# Shaping a minibinder for acyl carrier protein

The binder covers a mostly helical surface of acyl carrier protein from Bacillota, where acidic side chains border a hydrophobic strip.

Target sequence: MAFDKIREIIVEQLKVDIDSVTMNTDLLKDLEADSLDAAEILVAIEEEYDIEIPEEEADKFQKVADIVNYVEENR

Starting minibinder, 73 residues: SEERKLAVYRLRDYREAVPGDKEVREKLNSLAERILKEGVKSVTEEEIDEVAEIVKPRAEEREEKGEEEEENN

This is the structural model for those sequences.
Amino acid sequence: MAFDKIREIIVEQLKVDIDSVTMNTDLLKDLEADSLDAAEILVAIEEEYDIEIPEEEADKFQKVADIVNYVEENR
Amino acid sequence: SEERKLAVYRLRDYREAVPGDKEVREKLNSLAERILKEGVKSVTEEEIDEVAEIVKPRAEEREEKGEEEEENN
Repeated sequence: MAFDKIREIIVEQLKVDIDSVTMNTDLLKDLEADSLDAAEILVAIEEEYDIEIPEEEADKFQKVADIVNYVEENR
Repeated sequence: SEERKLAVYRLRDYREAVPGDKEVREKLNSLAERILKEGVKSVTEEEIDEVAEIVKPRAEEREEKGEEEEENN
């Protein structure tokens, strides 16, 4: 499932503990990521899955689950 | 999009040029937030260039100070 790869991308970008990343994790609030970190993670995910995530969808992402679900539905 | 990816990489490069600079970090985060929520076209090249003008002299200063201060600390 996409969660494992997406978690790996997040851990590498933010240098956080892999156990701190779950489907319910909020990148900004729980991991103290800033908007640039979020943008870089988004780009890395787009490249990993060869997809484009529209701004309208990216604006709605708050939890890791939101990203995982989008990727699963659009990969 | 390719345009969004390239803009994000420019902002990343500026953050890496002056690590720990809170003023630059805040400016970059504001631009990144606009890119994410409103799209990359909401951010002009002139706005990114303004951040570059702030970053360049600080990056040069850090290269000089970093070599001296880190060795002395």

Every structure and binding effect described here is predicted by computation rather than measured. Each step mutates the binder, working from the best design so far.

## The first helix and its neighbours

Q: Binder R4 forms a salt bridge with target E46 and a hydrogen bond to the I53 backbone. Binder K5 rests against target V43 and pairs with E47. What do R4K and K5A do?

A: Predicted binding is stronger, and both mutations carry forward. K4 keeps the arginine's interactions and adds target V43. A5 loses the salt bridge, but binder Y9 now packs against target E47, so shorter side chains may let this region settle better.

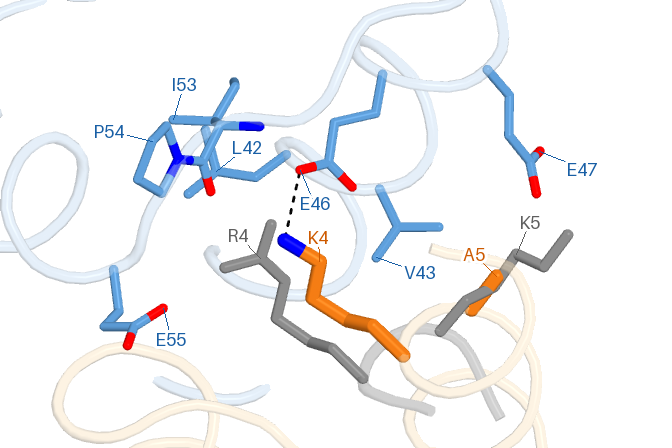
R4K and K5A near target V43, E46, E47 and I53, with old side chains gray, new ones orange and target residues blue. The close-ups each come from a single predicted structure, whose polar contacts are dashed; the text follows the consensus of the predictions, so the two can differ.

Q: Binder S1 grazes target E46 and E52, V8 sits on target A39, E40 and V43, Y9 meets target V43 and E47, and R12 lies against target E40. What follows from S1D, V8L, Y9L and R12E?

A: Predicted affinity falls sharply. L8 also reaches target L36, but L9 has no lasting contact and E12 puts negative charge beside target E40. Repulsion and the missing tyrosine are plausible causes.

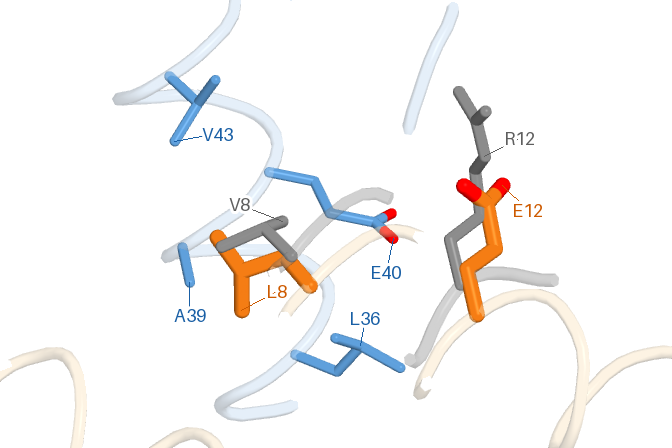
V8L and R12E beside target L36, A39, E40 and V43.

Q: Binder E33 brushes target S35, while K41 has no stable contact. Do E33D and K41E matter?

A: The pair is predicted to be tolerated, with little change, and is not kept. Both positions remain peripheral.

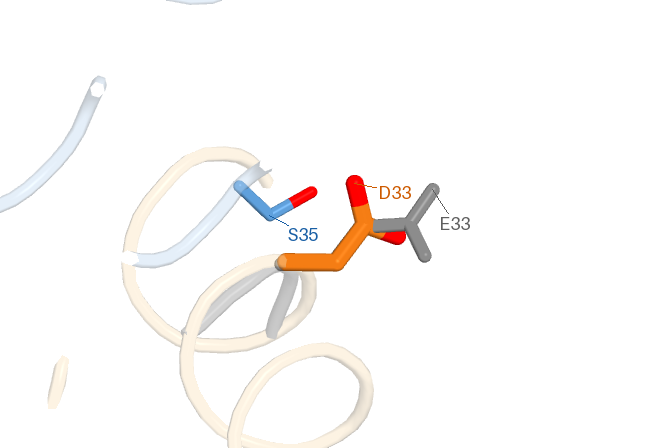
E33D beside target S35.

Q: Binder V8 covers target A39, E40 and V43, and N29 hydrogen-bonds to target D34 and the target L36 backbone. How do V8S and N29D fare?

A: The predicted effect is strongly negative, and no reliable bound arrangement emerges. Serine probably weakens hydrophobic packing, while aspartate may repel target D34.

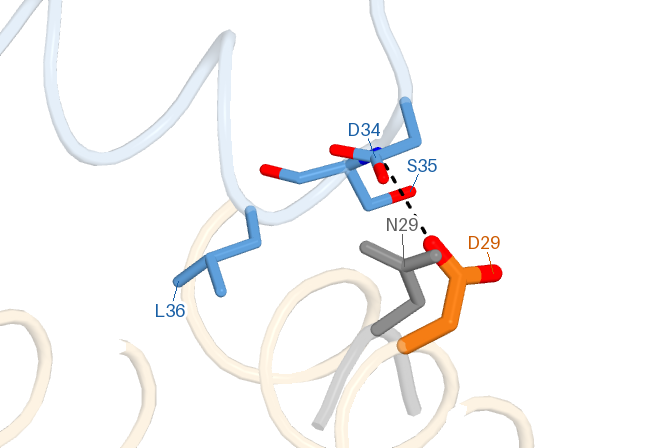
N29D with target D34, S35 and L36.

Q: Binder L11 and R15 touch target L36, and R12 touches target E40. Salt bridges join R15 to target D37 and E40, and binder R25 to target D34. What about L11P, R12K, R15K and R25H?

A: Predicted binding is far weaker, with the binder's placement uncertain. Proline may disrupt the first helix, and the other replacements may not reproduce the arginines' contacts.

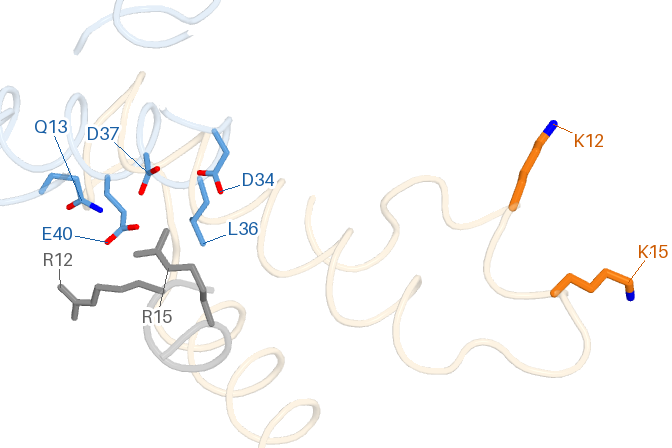
R15K and R12K laid onto the earlier design's pose, near target D34, L36, D37 and E40.

Q: Binder A5 only skims target V43 and E47, and K41 and G66 lack lasting contacts. What happens with A5R, K41E and G66E?

A: Predicted affinity is lower. R5 gains a salt bridge to target E47, but binder K4 leaves target V43, and binder E41 lies near the like-charged target E55. These costs may outweigh the new bridge.

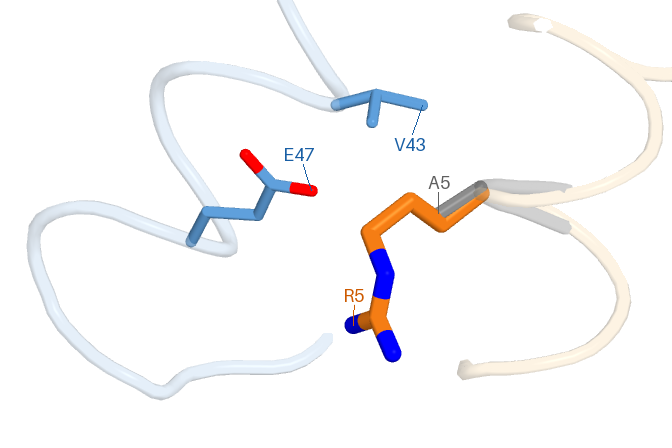
A5R against target V43 and E47.

## The second helix and the hydrophobic strip

Q: Binder I35 grazes target E55, and binder L36 rests on target S35, A38 and A39. What is the effect of I35N and L36I?

A: They are predicted to be very damaging. I36 trades target S35 for A58, while N35 still grazes target E55. The contacts do not explain so large a loss.

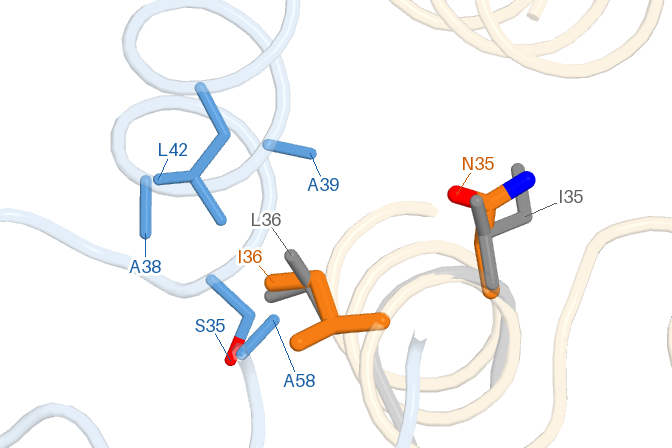
L36I and I35N near target S35, A38, A39 and A58.

Q: Binder V8 and L36 both touch target A39, and binder A32 nestles against target S35 and L36. Where do V8G, A32I and L36Y lead?

A: Predicted affinity falls steeply, leaving no trustworthy model of the complex. Glycine removes a packing side chain, and the two larger residues may crowd the target.

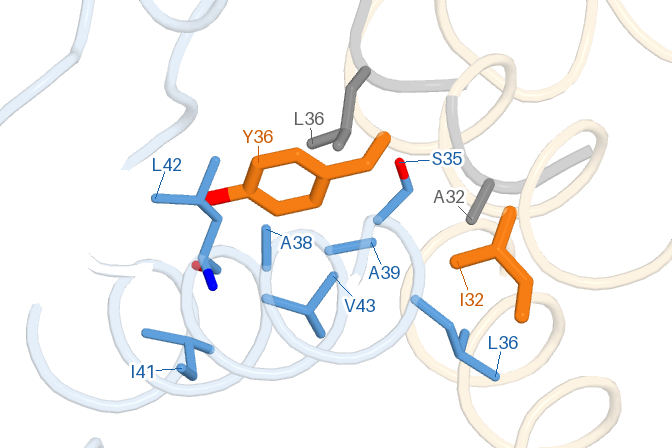
L36Y and A32I overlaid on the earlier design's pose, by target S35, L36, A38 and A39.

Q: Binder A32 and L36 press against target S35, which binder E33 only brushes. What if they change through A32S, E33S and L36R?

A: Predicted binding is much weaker. All three new residues hydrogen-bond to target S35, but binder R25 and N29 lose their polar links to target D34. The new bonds apparently fail to repay that loss.

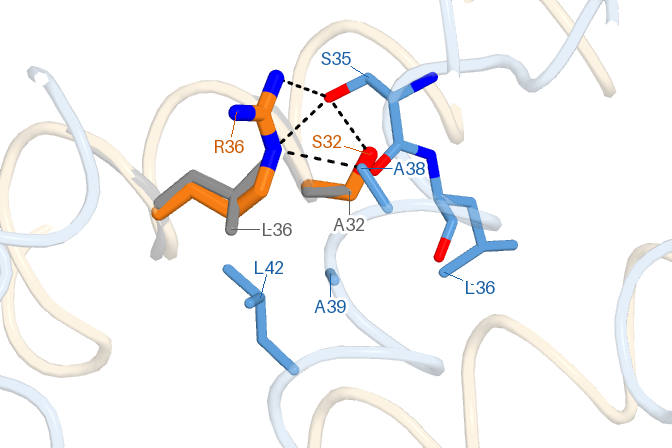
L36R and A32S with target S35, L36, A38 and A39.

## Around target D34, D37 and E40

Q: Binder L11 contacts target L36, R12 contacts target E40, R25 pairs with target D34, and E33 skims target S35. What comes of L11G, R12L, R25I and E33K?

A: The predicted effect is severely negative, and the binder cannot be placed with confidence. Losing a hydrophobic contact and two arginines facing acidic residues is a likely reason.

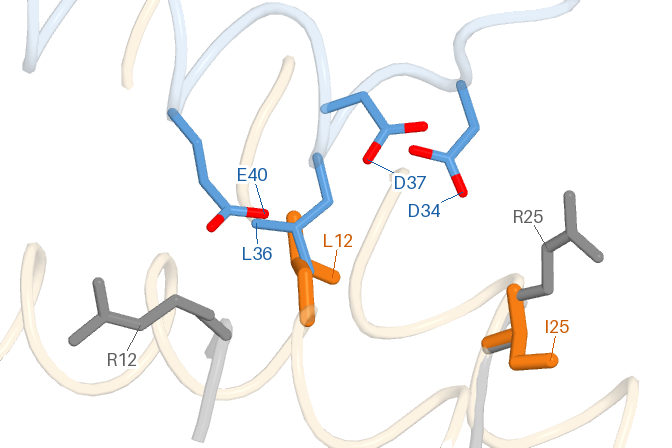
R12L and R25I laid onto the earlier design's pose, near target D34, L36, D37 and E40.

Q: Binder R15 pairs with target D37 and E40, N29 hydrogen-bonds to target D34, and G39 scarcely reaches target E55. How does the design respond to R15L, N29L and G39L?

A: Predicted affinity is far lower, again without a dependable bound structure. Leucine side chains form neither salt bridges nor hydrogen bonds, so they probably suit this acidic patch poorly.

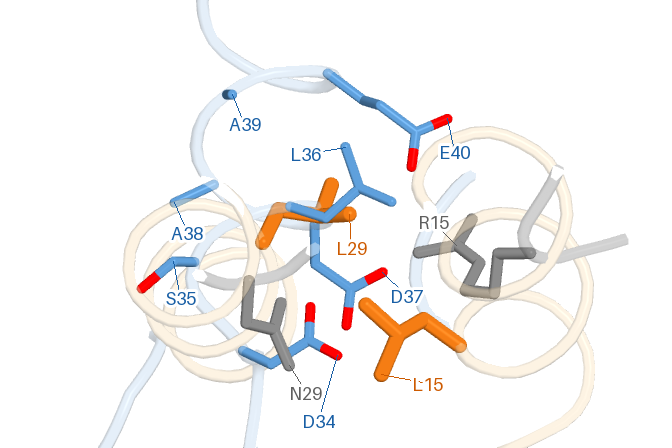
N29L and R15L overlaid on the earlier design's pose, by target D34, L36, D37 and E40.

## The strip and its rim

Q: Binder K4 touches target V43, E46 and I53, A5 skims target V43 and E47, and V8 covers target A39, E40 and V43. What do K4R, A5R and V8I bring?

A: Predicted binding is weaker. R4 adds a salt bridge to target E55 but leaves V43, R5 rests on target V43 and E47, and I8 keeps valine's partners. Binder L36 loses target S35, suggesting that the extra bulk shifts the fit.

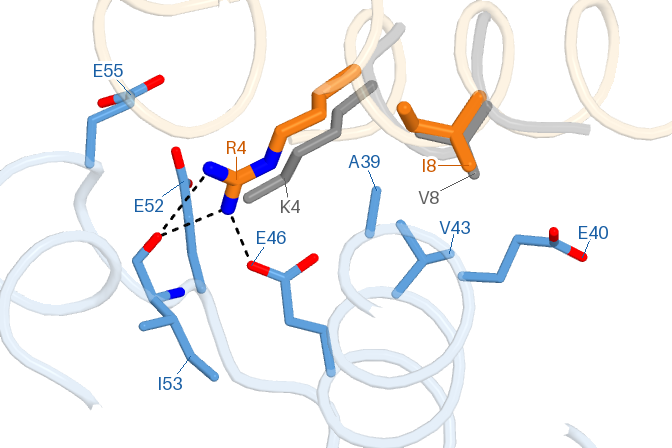
V8I and K4R near target A39, V43, E46 and E55.

Q: Binder K22, E61 and E68 make no persistent target contact, and E33 brushes target S35. What results from K22E, E33D, E61A and E68P?

A: Predicted affinity rises, and all four mutations are kept. Their target contacts are unchanged and offer no explanation.

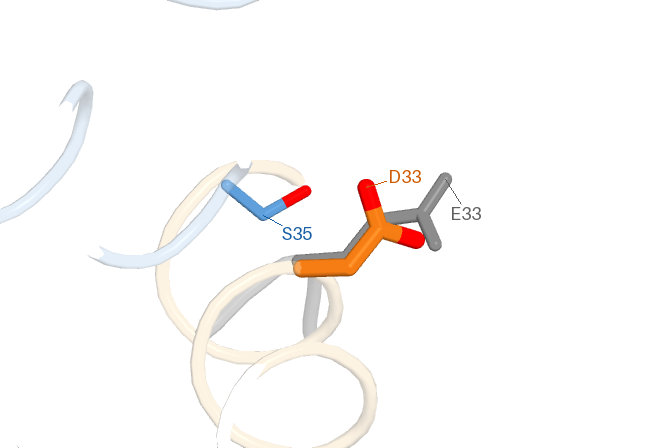
E33D next to target S35.

Q: Binder K4 and V8 share target V43, L28 touches target L36, and E22 has no regular target partner. How do K4R, V8I, E22K and L28V turn out?

A: The combination is predicted to be highly damaging. I8 and V28 retain their partners, but R4 leaves target V43, which binder A5 now contacts, and binder N29 loses a hydrogen bond to the target S35 backbone. K4R and V8I again accompany a loss, though neither is isolated.

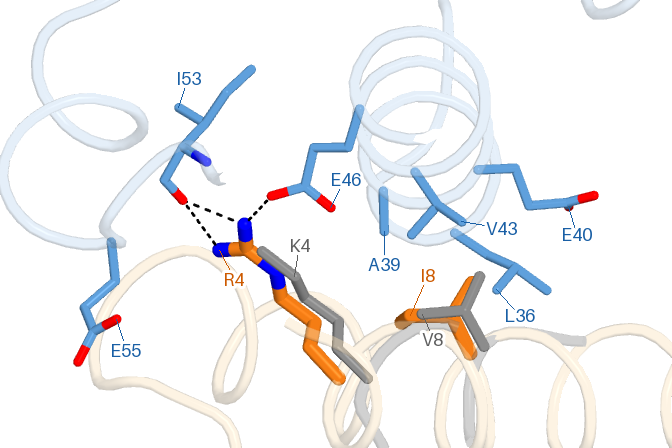
V8I and K4R with target A39, E40, V43 and E46.

Q: Binder L36 lies on target S35, A38 and A39, while E16 and A52 lack stable contacts. What about E16R, L36V and A52G?

A: This step is predicted to be advantageous and carries forward. V36 packs against target A39 and L42, and binder R15 gains a salt bridge to target D34. R16 and G52 make no lasting contact. Valine may fit more snugly, but the credit cannot be divided.

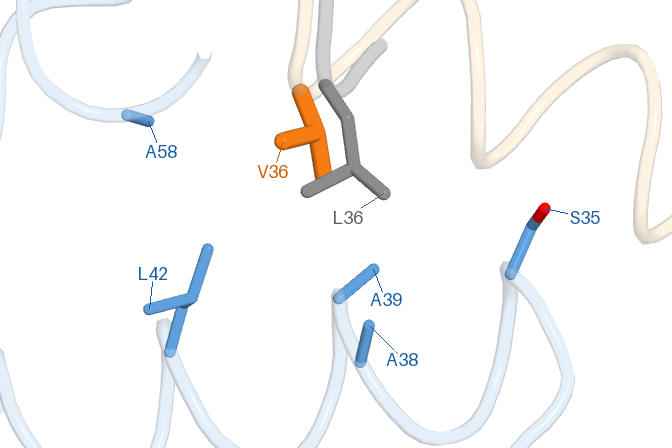
L36V near target S35, A38, A39 and L42.

Q: Binder Y9 lies against target V43 and hydrogen-bonds to E47, and binder G39 grazes target E55. What do Y9I and G39R do?

A: Predicted affinity falls a long way. R39 meets target E55 and E56, but I9 loses its hold, and binder K4, L28 and N29 each lose an interaction. Like leucine earlier, isoleucine seems unable to replace tyrosine's reach and hydroxyl.

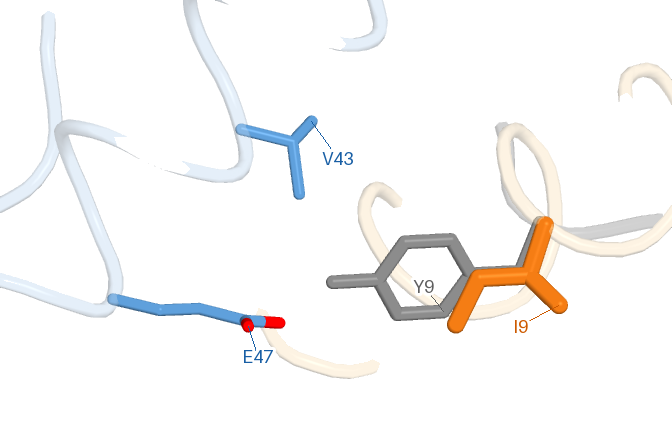
Y9I beside target V43 and E47.

## The whole interface

The best design overall carries R4K, K5A, E16R, K22E, E33D, L36V, A52G, E61A and E68P. Its interface is confidently modelled, and its predicted binding is far stronger than the starting design's.

Final sequence: SEEKALAVYRLRDYRRAVPGDEEVREKLNSLADRIVKEGVKSVTEEEIDEVGEIVKPRAEAREEKGEPEEENN

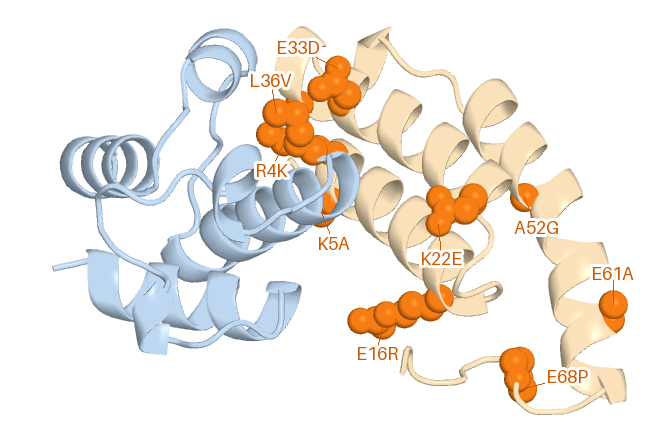
The final complex, with the target pale blue, the binder pale orange and side chains that differ from the start as orange spheres.

The predictions favor compact hydrophobic side chains at binder V8, A32 and V36, which join L11 and L28 in covering target L36, A39, L42 and V43. Around this strip they favor complementary polar groups: binder K4 at target E46, Y9 at target E47, R12 at target E40, R15 at target D34, D37 and E40, and N29 at target D34.

Because mutations come in groups, the warnings are inferences. The predictions argue against added bulk at binder positions 4, 5 and 8, glycine or proline on the first helix's contact face, acidic residues facing the target's acids, and aliphatic replacements for binder Y9, R12, R15 or N29.